Nanobody mutants against a CXXX repeat peptide modification system protein from Bacillota

Target sequence: MNVKKIGKVNIGEKRAMEKIYNKRAALDELIFTICKESSPELYKKVSDDLNNAINEYNNWWKNISEKYNWIIGKDEYLILDFNTCDVIVEKLNSCENKI

Starting nanobody, numbered sequentially along the chain: QVQLQESGGGLVQAGGSLRLSCAASERLRFIDYMGWFRQGPGKEREFAAAIEWIGEDTYYADSVKGRFTISRDNDKNTVYLQMNSLKPDDTAVYYCAALRKKFGASGPGDGIPDYWGQGTQVTVSS

This is the structural model for those sequences.
Amino acid sequence: MNVKKIGKVNIGEKRAMEKIYNKRAALDELIFTICKESSPELYKKVSDDLNNAINEYNNWWKNISEKYNWIIGKDEYLILDFNTCDVIVEKLNSCENKI
Amino acid sequence: QVQLQESGGGLVQAGGSLRLSCAASERLRFIDYMGWFRQGPGKEREFAAAIEWIGEDTYYADSVKGRFTISRDNDKNTVYLQMNSLKPDDTAVYYCAALRKKFGASGPGDGIPDYWGQGTQVTVSS
């Protein structure tokens, strides 16, 4: 019920993640439009680009968590609110309404 | 919203084999892994196996390594779990999951579960 904020990122940091997030989202949409059987080389290129965007996403979180010395529990994960630049801690079990 | 539907569970004798399937109701987006978790009687849910949804890497819990094989068919939005050399201890409800990579996690077992299936019972008799 109550949101647990662990901190905030600055606007430049938020914009960097927003760019990475948008790139990944676009590649996720693009890969679904490609028939792997008929366009295997294009599929592989888009797949490789998507994997690279995923790595950029993970590196951003690594760098940010190191900069701000954030430590989270085993059952926790971080969410960036693009509107407020707040970083929110969620519990992995908080999404079990799907089960 | 995406729904995951498991199939292939059932009753099997120890030493036997089963193949589980999990089909997504639509193409999965923004997902790093598809995988399987299981929950035995009176136990907490535990990771069994996962596969990268776009990449090629596979991951297995130590308790199933060498006996279980995970595979996928992205065109069918489906992941498979081949379970061989089954033991009574493998008796559990098996849940299909679609997961995002969690920062700081050692593997997909600690990933962020965006979608879960309803589960399918696997019972291994002595």
């Amino acid at each position: 019920m109550n949101v647990k904020k662990i901190g905030k990122v600055n606007i430049g940091e938020k914009r960097a993640m927003e760019k990475i997030y948008n790139k990944r989202a676009a590649l996720d949409e693009l890969i679904f439009t490609i028939c792997k059987e008929s366009s295997p080389e294009l599929y592989k290129k888009v797949s490789d680009d998507l994997n690279n965007a995923i790595n950029e996403y993970n590196n951003w979180w690594k760098n940010i968590s190191e900069k701000y010395n954030w430590i989270i529990g085993k059952d926790e994960y971080l969410i960036l609110d693009f509107n407020t630049c707040d970083v929110i801690v969620e519990k992995l079990n908080s999404c079990e309404n799907k089960i | 919203q995406v729904q995951l539907q498991e199939s292939g569970g059932g009753l099997v004798q120890a030493g036997g084999s089963l193949r589980l399937s999990c089909a997504a109701s639509e193409r999965l987006r923004f997902i790093d892994y598809m995988g399987w978790f299981r929950q035995g009687p009176g136990k907490e849910r535990e990771f069994a196996a996962a596969i990268e949804w776009i990449g090629e890497d596979t991951y297995y819990a130590d308790s199933v390594k060498g006996r279980f094989t995970i595979s996928r068919d992205n065109d069918k939005n489906t992941v498979y779990l081949q379970m061989n050399s089954l033991k009574p201890d493998d008796t559990a409800v098996y849940y299909c999951a679609a997961l995002r990579k969690k920062f700081g996690a050692s593997g997909p077992g600690d990933g962020i579960p965006d979608y879960w299936g309803q589960g399918t019972q696997v019972t291994v008799s002595s």

All structures and binding effects here are model predictions, and experiments might show otherwise.

The first mutant changed the binder's Lys102 to Gly and Gly111 to Ser, both in CDR3. Lys102 had hydrogen-bonded to the backbone of target Lys74 and Glu76, while Gly111 grazed target Leu92. With this pair, predicted binding dropped sharply. No reliable complex emerged. Losing the lysine's hydrogen bonds was a plausible cause, but the two replacements could not be separated.

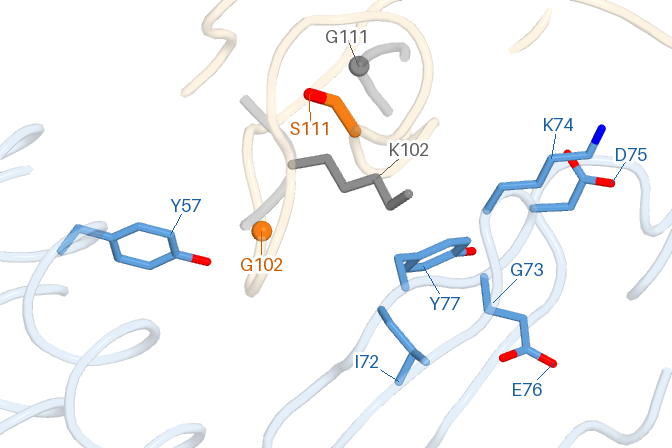
Lys102 to Gly and Gly111 to Ser near target Ile72 to Tyr77, with old side chains gray, new ones orange and target residues blue. Each close-up shows one of several predicted models, with close polar atoms joined by dashes; the discussion ignores those that don't recur across predictions.

Next, binder Lys102, with those same backbone bonds, went to Leu. Following this replacement, the modelled complex was far less stable. The binder could not be placed with confidence, perhaps because a hydrocarbon side chain offers no hydrogen bond to backbone carbonyls.

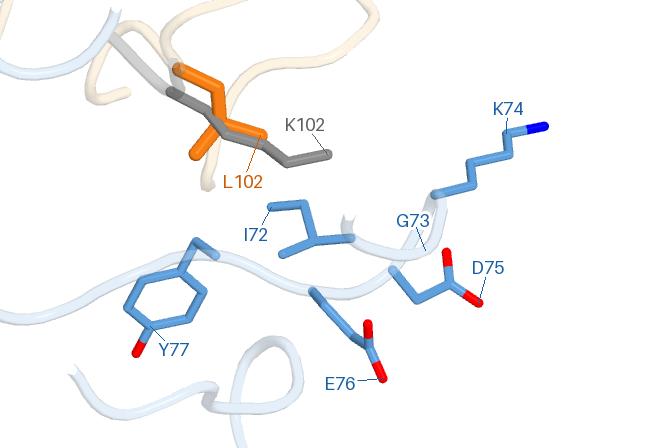
Lys102 to Leu beside target Lys74 and Glu76.

In CDR1, binder Phe30 went to Asp. The phenylalanine had rested against target Tyr21, Arg24 and Ala25, with a backbone hydrogen bond to target Asp28. In this mutant, predicted binding was much weaker than in the running best. Its position on the target was uncertain. A small, charged group probably could not cover the helix surface as the ring had.

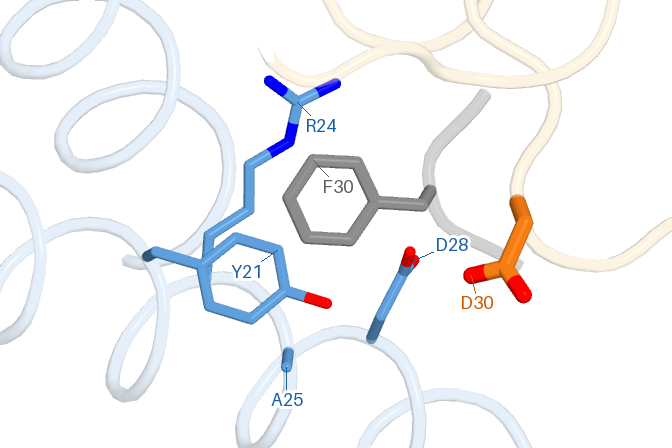
Phe30 to Asp among target Tyr21, Arg24, Ala25 and Asp28.

Binder Phe103, which lay against target Trp61, Lys62 and Ser65 from CDR3, went to Asn. Placed in the running best, this replacement shifted predicted binding favorably, and it was kept. Asn103 touched target Leu78 and hydrogen-bonded to its backbone, while binder Ile54 in CDR2 gained contact with target Asn51. A compact amide seemed to suit this strand better than a bulky ring.

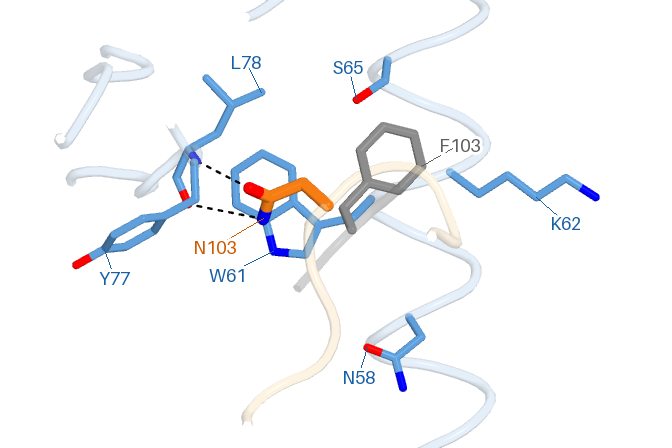
Phe103 to Asn near target Trp61, Lys62, Ser65 and Leu78.

Binder Ile112, a CDR3 residue nestled against target Tyr77 and Leu92, went to Arg. Introduced into the binder, it gave a severely compromised predicted affinity. The arginine formed a salt bridge with target Asp75, made backbone hydrogen bonds with target Tyr77 and Asn93, and still touched Leu92. However, the binder shifted and its Phe30 lost contact with target Tyr57. The new polar bonds apparently did not make up for the disturbed fit.

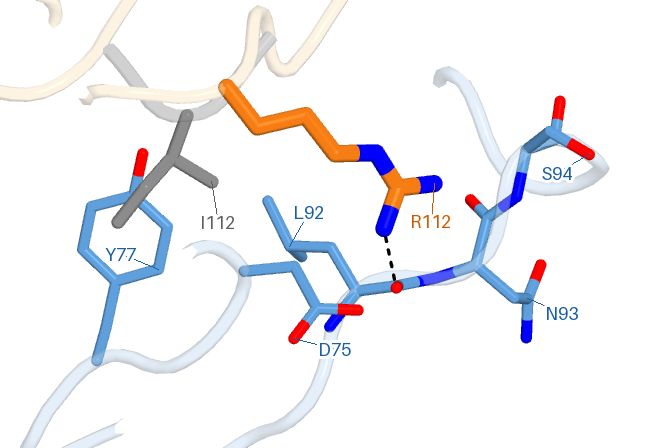
Ile112 to Arg near target Asp75, Tyr77, Leu92 and Asn93, with the old binder laid onto the new pose.

Binder Lys102 went to Arg. By now the lysine touched target Ile72 and bonded to the backbone of target Gly73, Lys74 and Glu76. The predicted effect was much weaker binding, with no dependable placement. Arginine keeps the positive charge and can donate hydrogen bonds, so the contacts did not explain the result in this sequence.

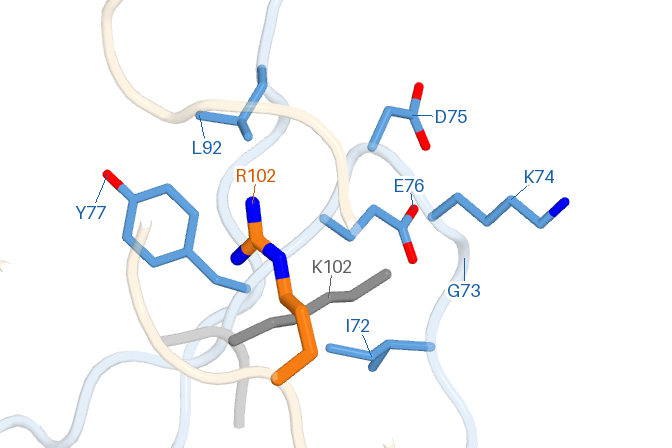
Lys102 to Arg beside target Ile72, Gly73, Lys74 and Glu76.

Binder Phe30, whose neighbors now included target Tyr57 as well as Tyr21, Arg24, Ala25 and Asp28, went to Asn. Binding fell steeply, per the model, and no convincing complex formed. Since a neutral amide fared like aspartate, the missing ring looked more important than the charge.

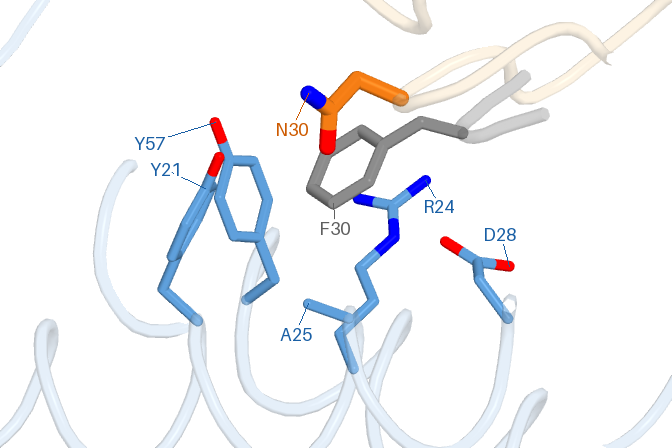
Phe30 to Asn among target Tyr21, Arg24, Ala25, Asp28 and Tyr57.

In CDR3, binder Lys101, which leaned on target Asn58, went to Ser. After this replacement the computed complex was more stable, and the mutant became the running best. The serine only brushed Asn58, so no new contact explained the gain. Shedding a long, flexible, charged side chain may have eased the loop's fit.

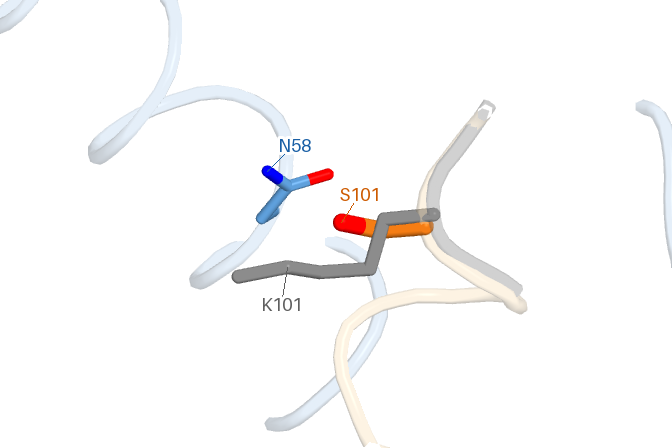
Lys101 to Ser beside target Asn58.

Binder Lys102, now touching target Ile72 and bonded to the backbone of target Gly73 and Lys74, went to Ser. The mutant was predicted to bind far more weakly than the running best, and its placement was unreliable. Serine can donate a hydrogen bond but was probably too short to reach this loop.

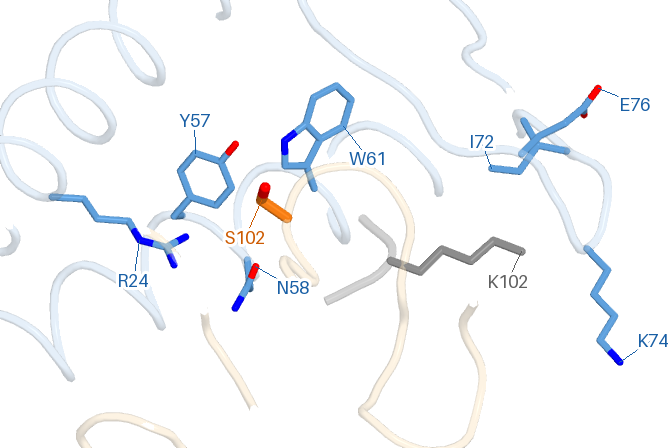
Lys102 to Ser near target Ile72, Lys74 and Glu76, with the mutant laid onto the earlier design's pose.

One mutant combined binder Gly55 to Thr in CDR2 with Asn103 to Glu. Gly55 had skimmed target Asn51, and Asn103 had touched target Trp61 and Leu78, bonding to the latter's backbone. Together they shifted predicted binding very unfavorably. No trustworthy arrangement was found. Crowding by threonine or loss of the asparagine's amide could have been responsible.

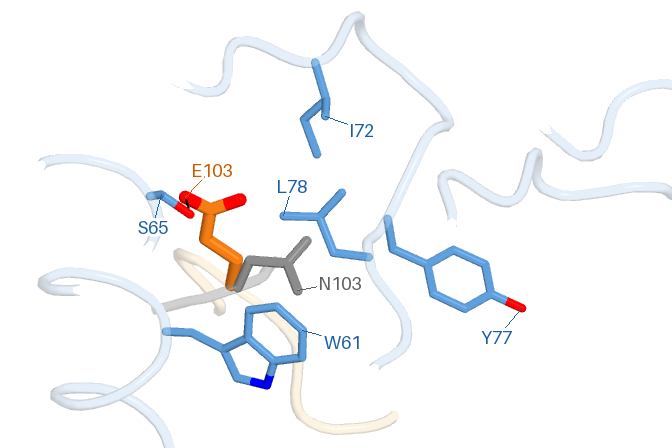
Asn103 to Glu near target Trp61, Ile72 and Leu78.

Binder Lys102, still against target Ile72 and the backbone of Gly73 and Lys74, went to Phe. This gave a greatly reduced predicted affinity. The model could not settle on a complex, suggesting that, as with leucine, nonpolar bulk was no substitute for hydrogen bonding here.

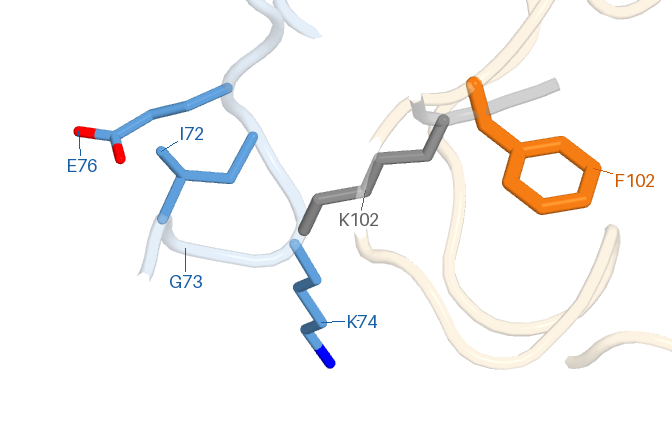
Lys102 to Phe beside target Ile72, Gly73, Lys74 and Glu76.

In CDR1, binder Leu28, in only light contact with target Phe32, went to Glu. The expected effect was far weaker binding, and the binder's position became uncertain. So slight a contact did not explain this. The leucine may have supported its own loop, or the added charge may have been unwelcome near the target's acidic Asp28 and Glu29.

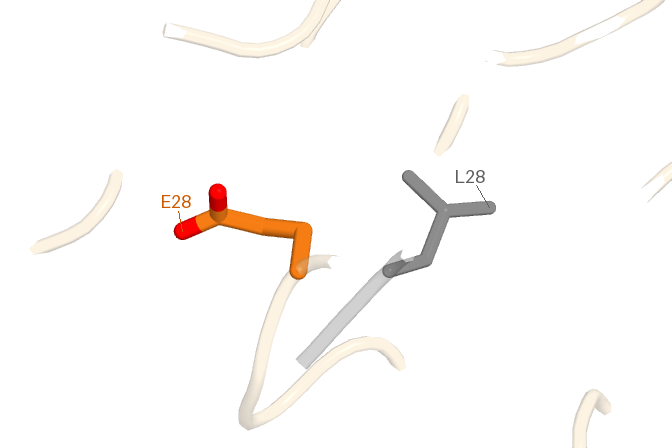
Leu28 to Glu, with the mutant laid onto the earlier design's pose and no target residue close enough to be drawn.

Proline was tried in place of binder Lys102, which contacted target Ile72, Gly73 and Lys74. Modelled binding dropped sharply. Pro102 made no lasting contact with the target, although binder Arg100 came to rest on target Tyr77. Proline donates no hydrogen bonds and constrains the backbone, and either property could have cost CDR3 its hold.

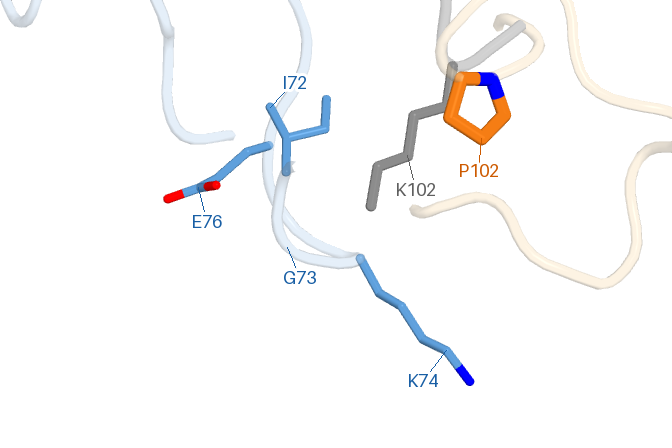
Lys102 to Pro beside target Ile72, Gly73, Lys74 and Glu76.

Binder Lys102 to Arg was paired with Asp114 to Val, also in CDR3. The lysine had its contacts with target Ile72, Gly73 and Lys74, while Asp114 had no consistent target partner. Following these replacements, the predicted complex was more stable, and both were carried forward. Arg102 bonded to the backbone of target Gly73 and Glu76 and lay against target Lys74 and Tyr77. Val114 made no persistent target contact. Binder Ser101 gained a hydrogen bond to target Asn58, though the binder's framework Asp75 came near the like-charged target Glu37. Since Arg102 had fared badly before, it probably depended on Val114, Ser101 or both, perhaps through the loop's shape.

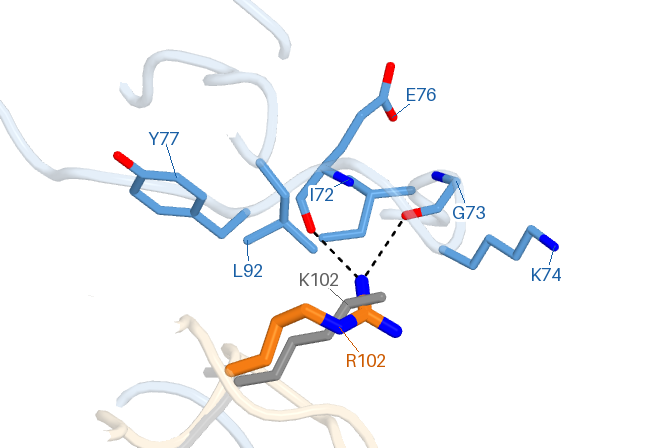
Lys102 to Arg among target Gly73, Lys74, Glu76 and Tyr77.

Binder Leu28, at the fringe of target Phe32, went to Phe. In this mutant, computed binding was weaker than in the running best. The ring reached Phe32 no better than leucine had, so the contacts left the decline unexplained. Leucine may simply have fitted CDR1 better.

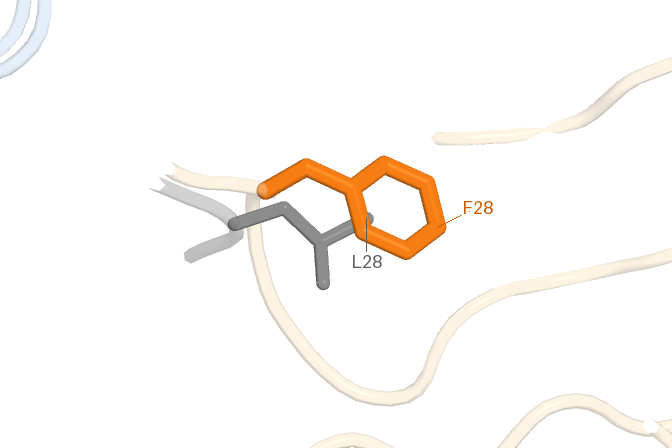
Leu28 to Phe, with no target residue close enough to be drawn.

Binder Arg102 went to Asn and Ile112 to Leu. The arginine had engaged target Gly73, Lys74, Glu76 and Tyr77, and the isoleucine target Tyr77 and Leu92. Placed in the running best, the pair shifted predicted binding unfavorably. Asn102 kept only the bond to the Glu76 backbone. Leu112 retained both partners, and binder Pro113 gained contact with Leu92. Shorter reach at 102 was a plausible cause, though neither replacement was tested alone.

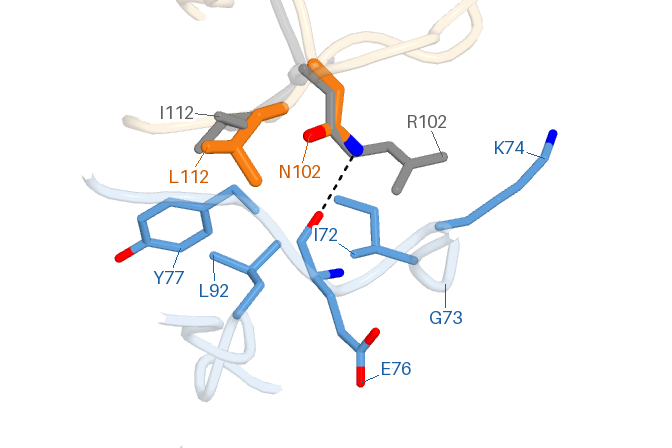
Arg102 to Asn and Ile112 to Leu near target Gly73, Glu76, Tyr77 and Leu92.

Binder Asn103 went to Glu and its neighbor Gly104 to Ala. Asn103 had touched target Trp61 and Leu78 and bonded to the Leu78 backbone, while Gly104 grazed target Lys62. The two gave a lower predicted affinity. Glu103 lay against target Trp61, Ile72 and Leu78 without the backbone bond, Ala104 had no stable target contact, and binder Pro113 met target Leu92. The lost hydrogen bond may have mattered, as may the glycine's flexibility.

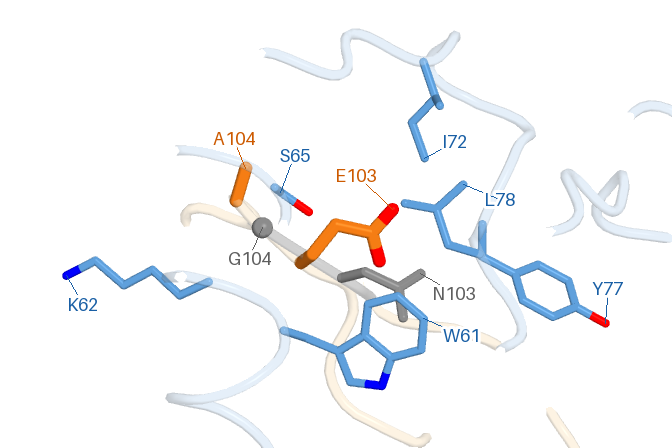
Asn103 to Glu and Gly104 to Ala near target Trp61, Lys62, Ile72 and Leu78.

The best design overall carried Lys101 to Ser, Lys102 to Arg, Phe103 to Asn and Asp114 to Val. It was predicted to bind far better than the starting nanobody, with a confidently modelled interface.

Final sequence: QVQLQESGGGLVQAGGSLRLSCAASERLRFIDYMGWFRQGPGKEREFAAAIEWIGEDTYYADSVKGRFTISRDNDKNTVYLQMNSLKPDDTAVYYCAALRSRNGASGPGDGIPVYWGQGTQVTVSS

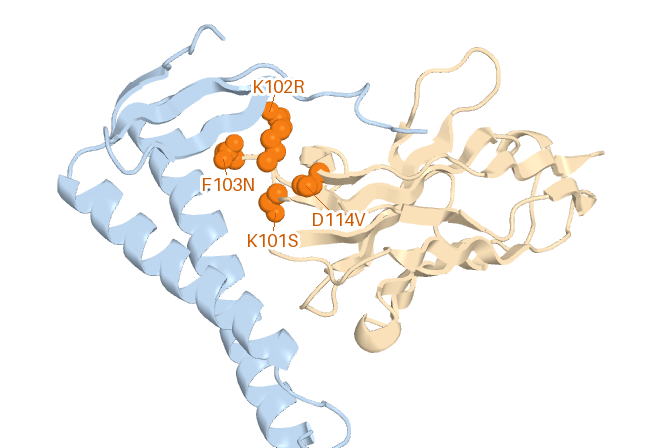
The whole final complex, with the target pale blue, the binder pale orange and side chains that differ from the start as orange spheres.

On the target's helices, the predictions favored an aromatic ring at binder position 30, covering target Tyr21, Arg24, Ala25 and Tyr57, with leucine kept at 28. Several contacts from unchanged residues supported it: binder Arg27 on target Phe32, salt bridges from binder Arg29 to target Glu29 and binder Asp32 to target Arg24, and binder Ile54 against target Leu50, Asn51 and Ile54.

In CDR3, they favored a small polar serine at 101 by target Asn58, a compact amide at 103 for the target's Leu78 backbone, and a hydrophobic isoleucine at 112 against target Tyr77 and Leu92. Position 102 called for a long, positive hydrogen-bond donor reaching the target backbone from Gly73 to Glu76, either lysine or, alongside Ser101 and Val114, arginine. The predictions weighed against small polar residues at 30, glutamate or phenylalanine at 28, short or nonpolar residues at 102 and arginine at 112. Glutamate at 103 was also disfavored, though it was only tested with other replacements.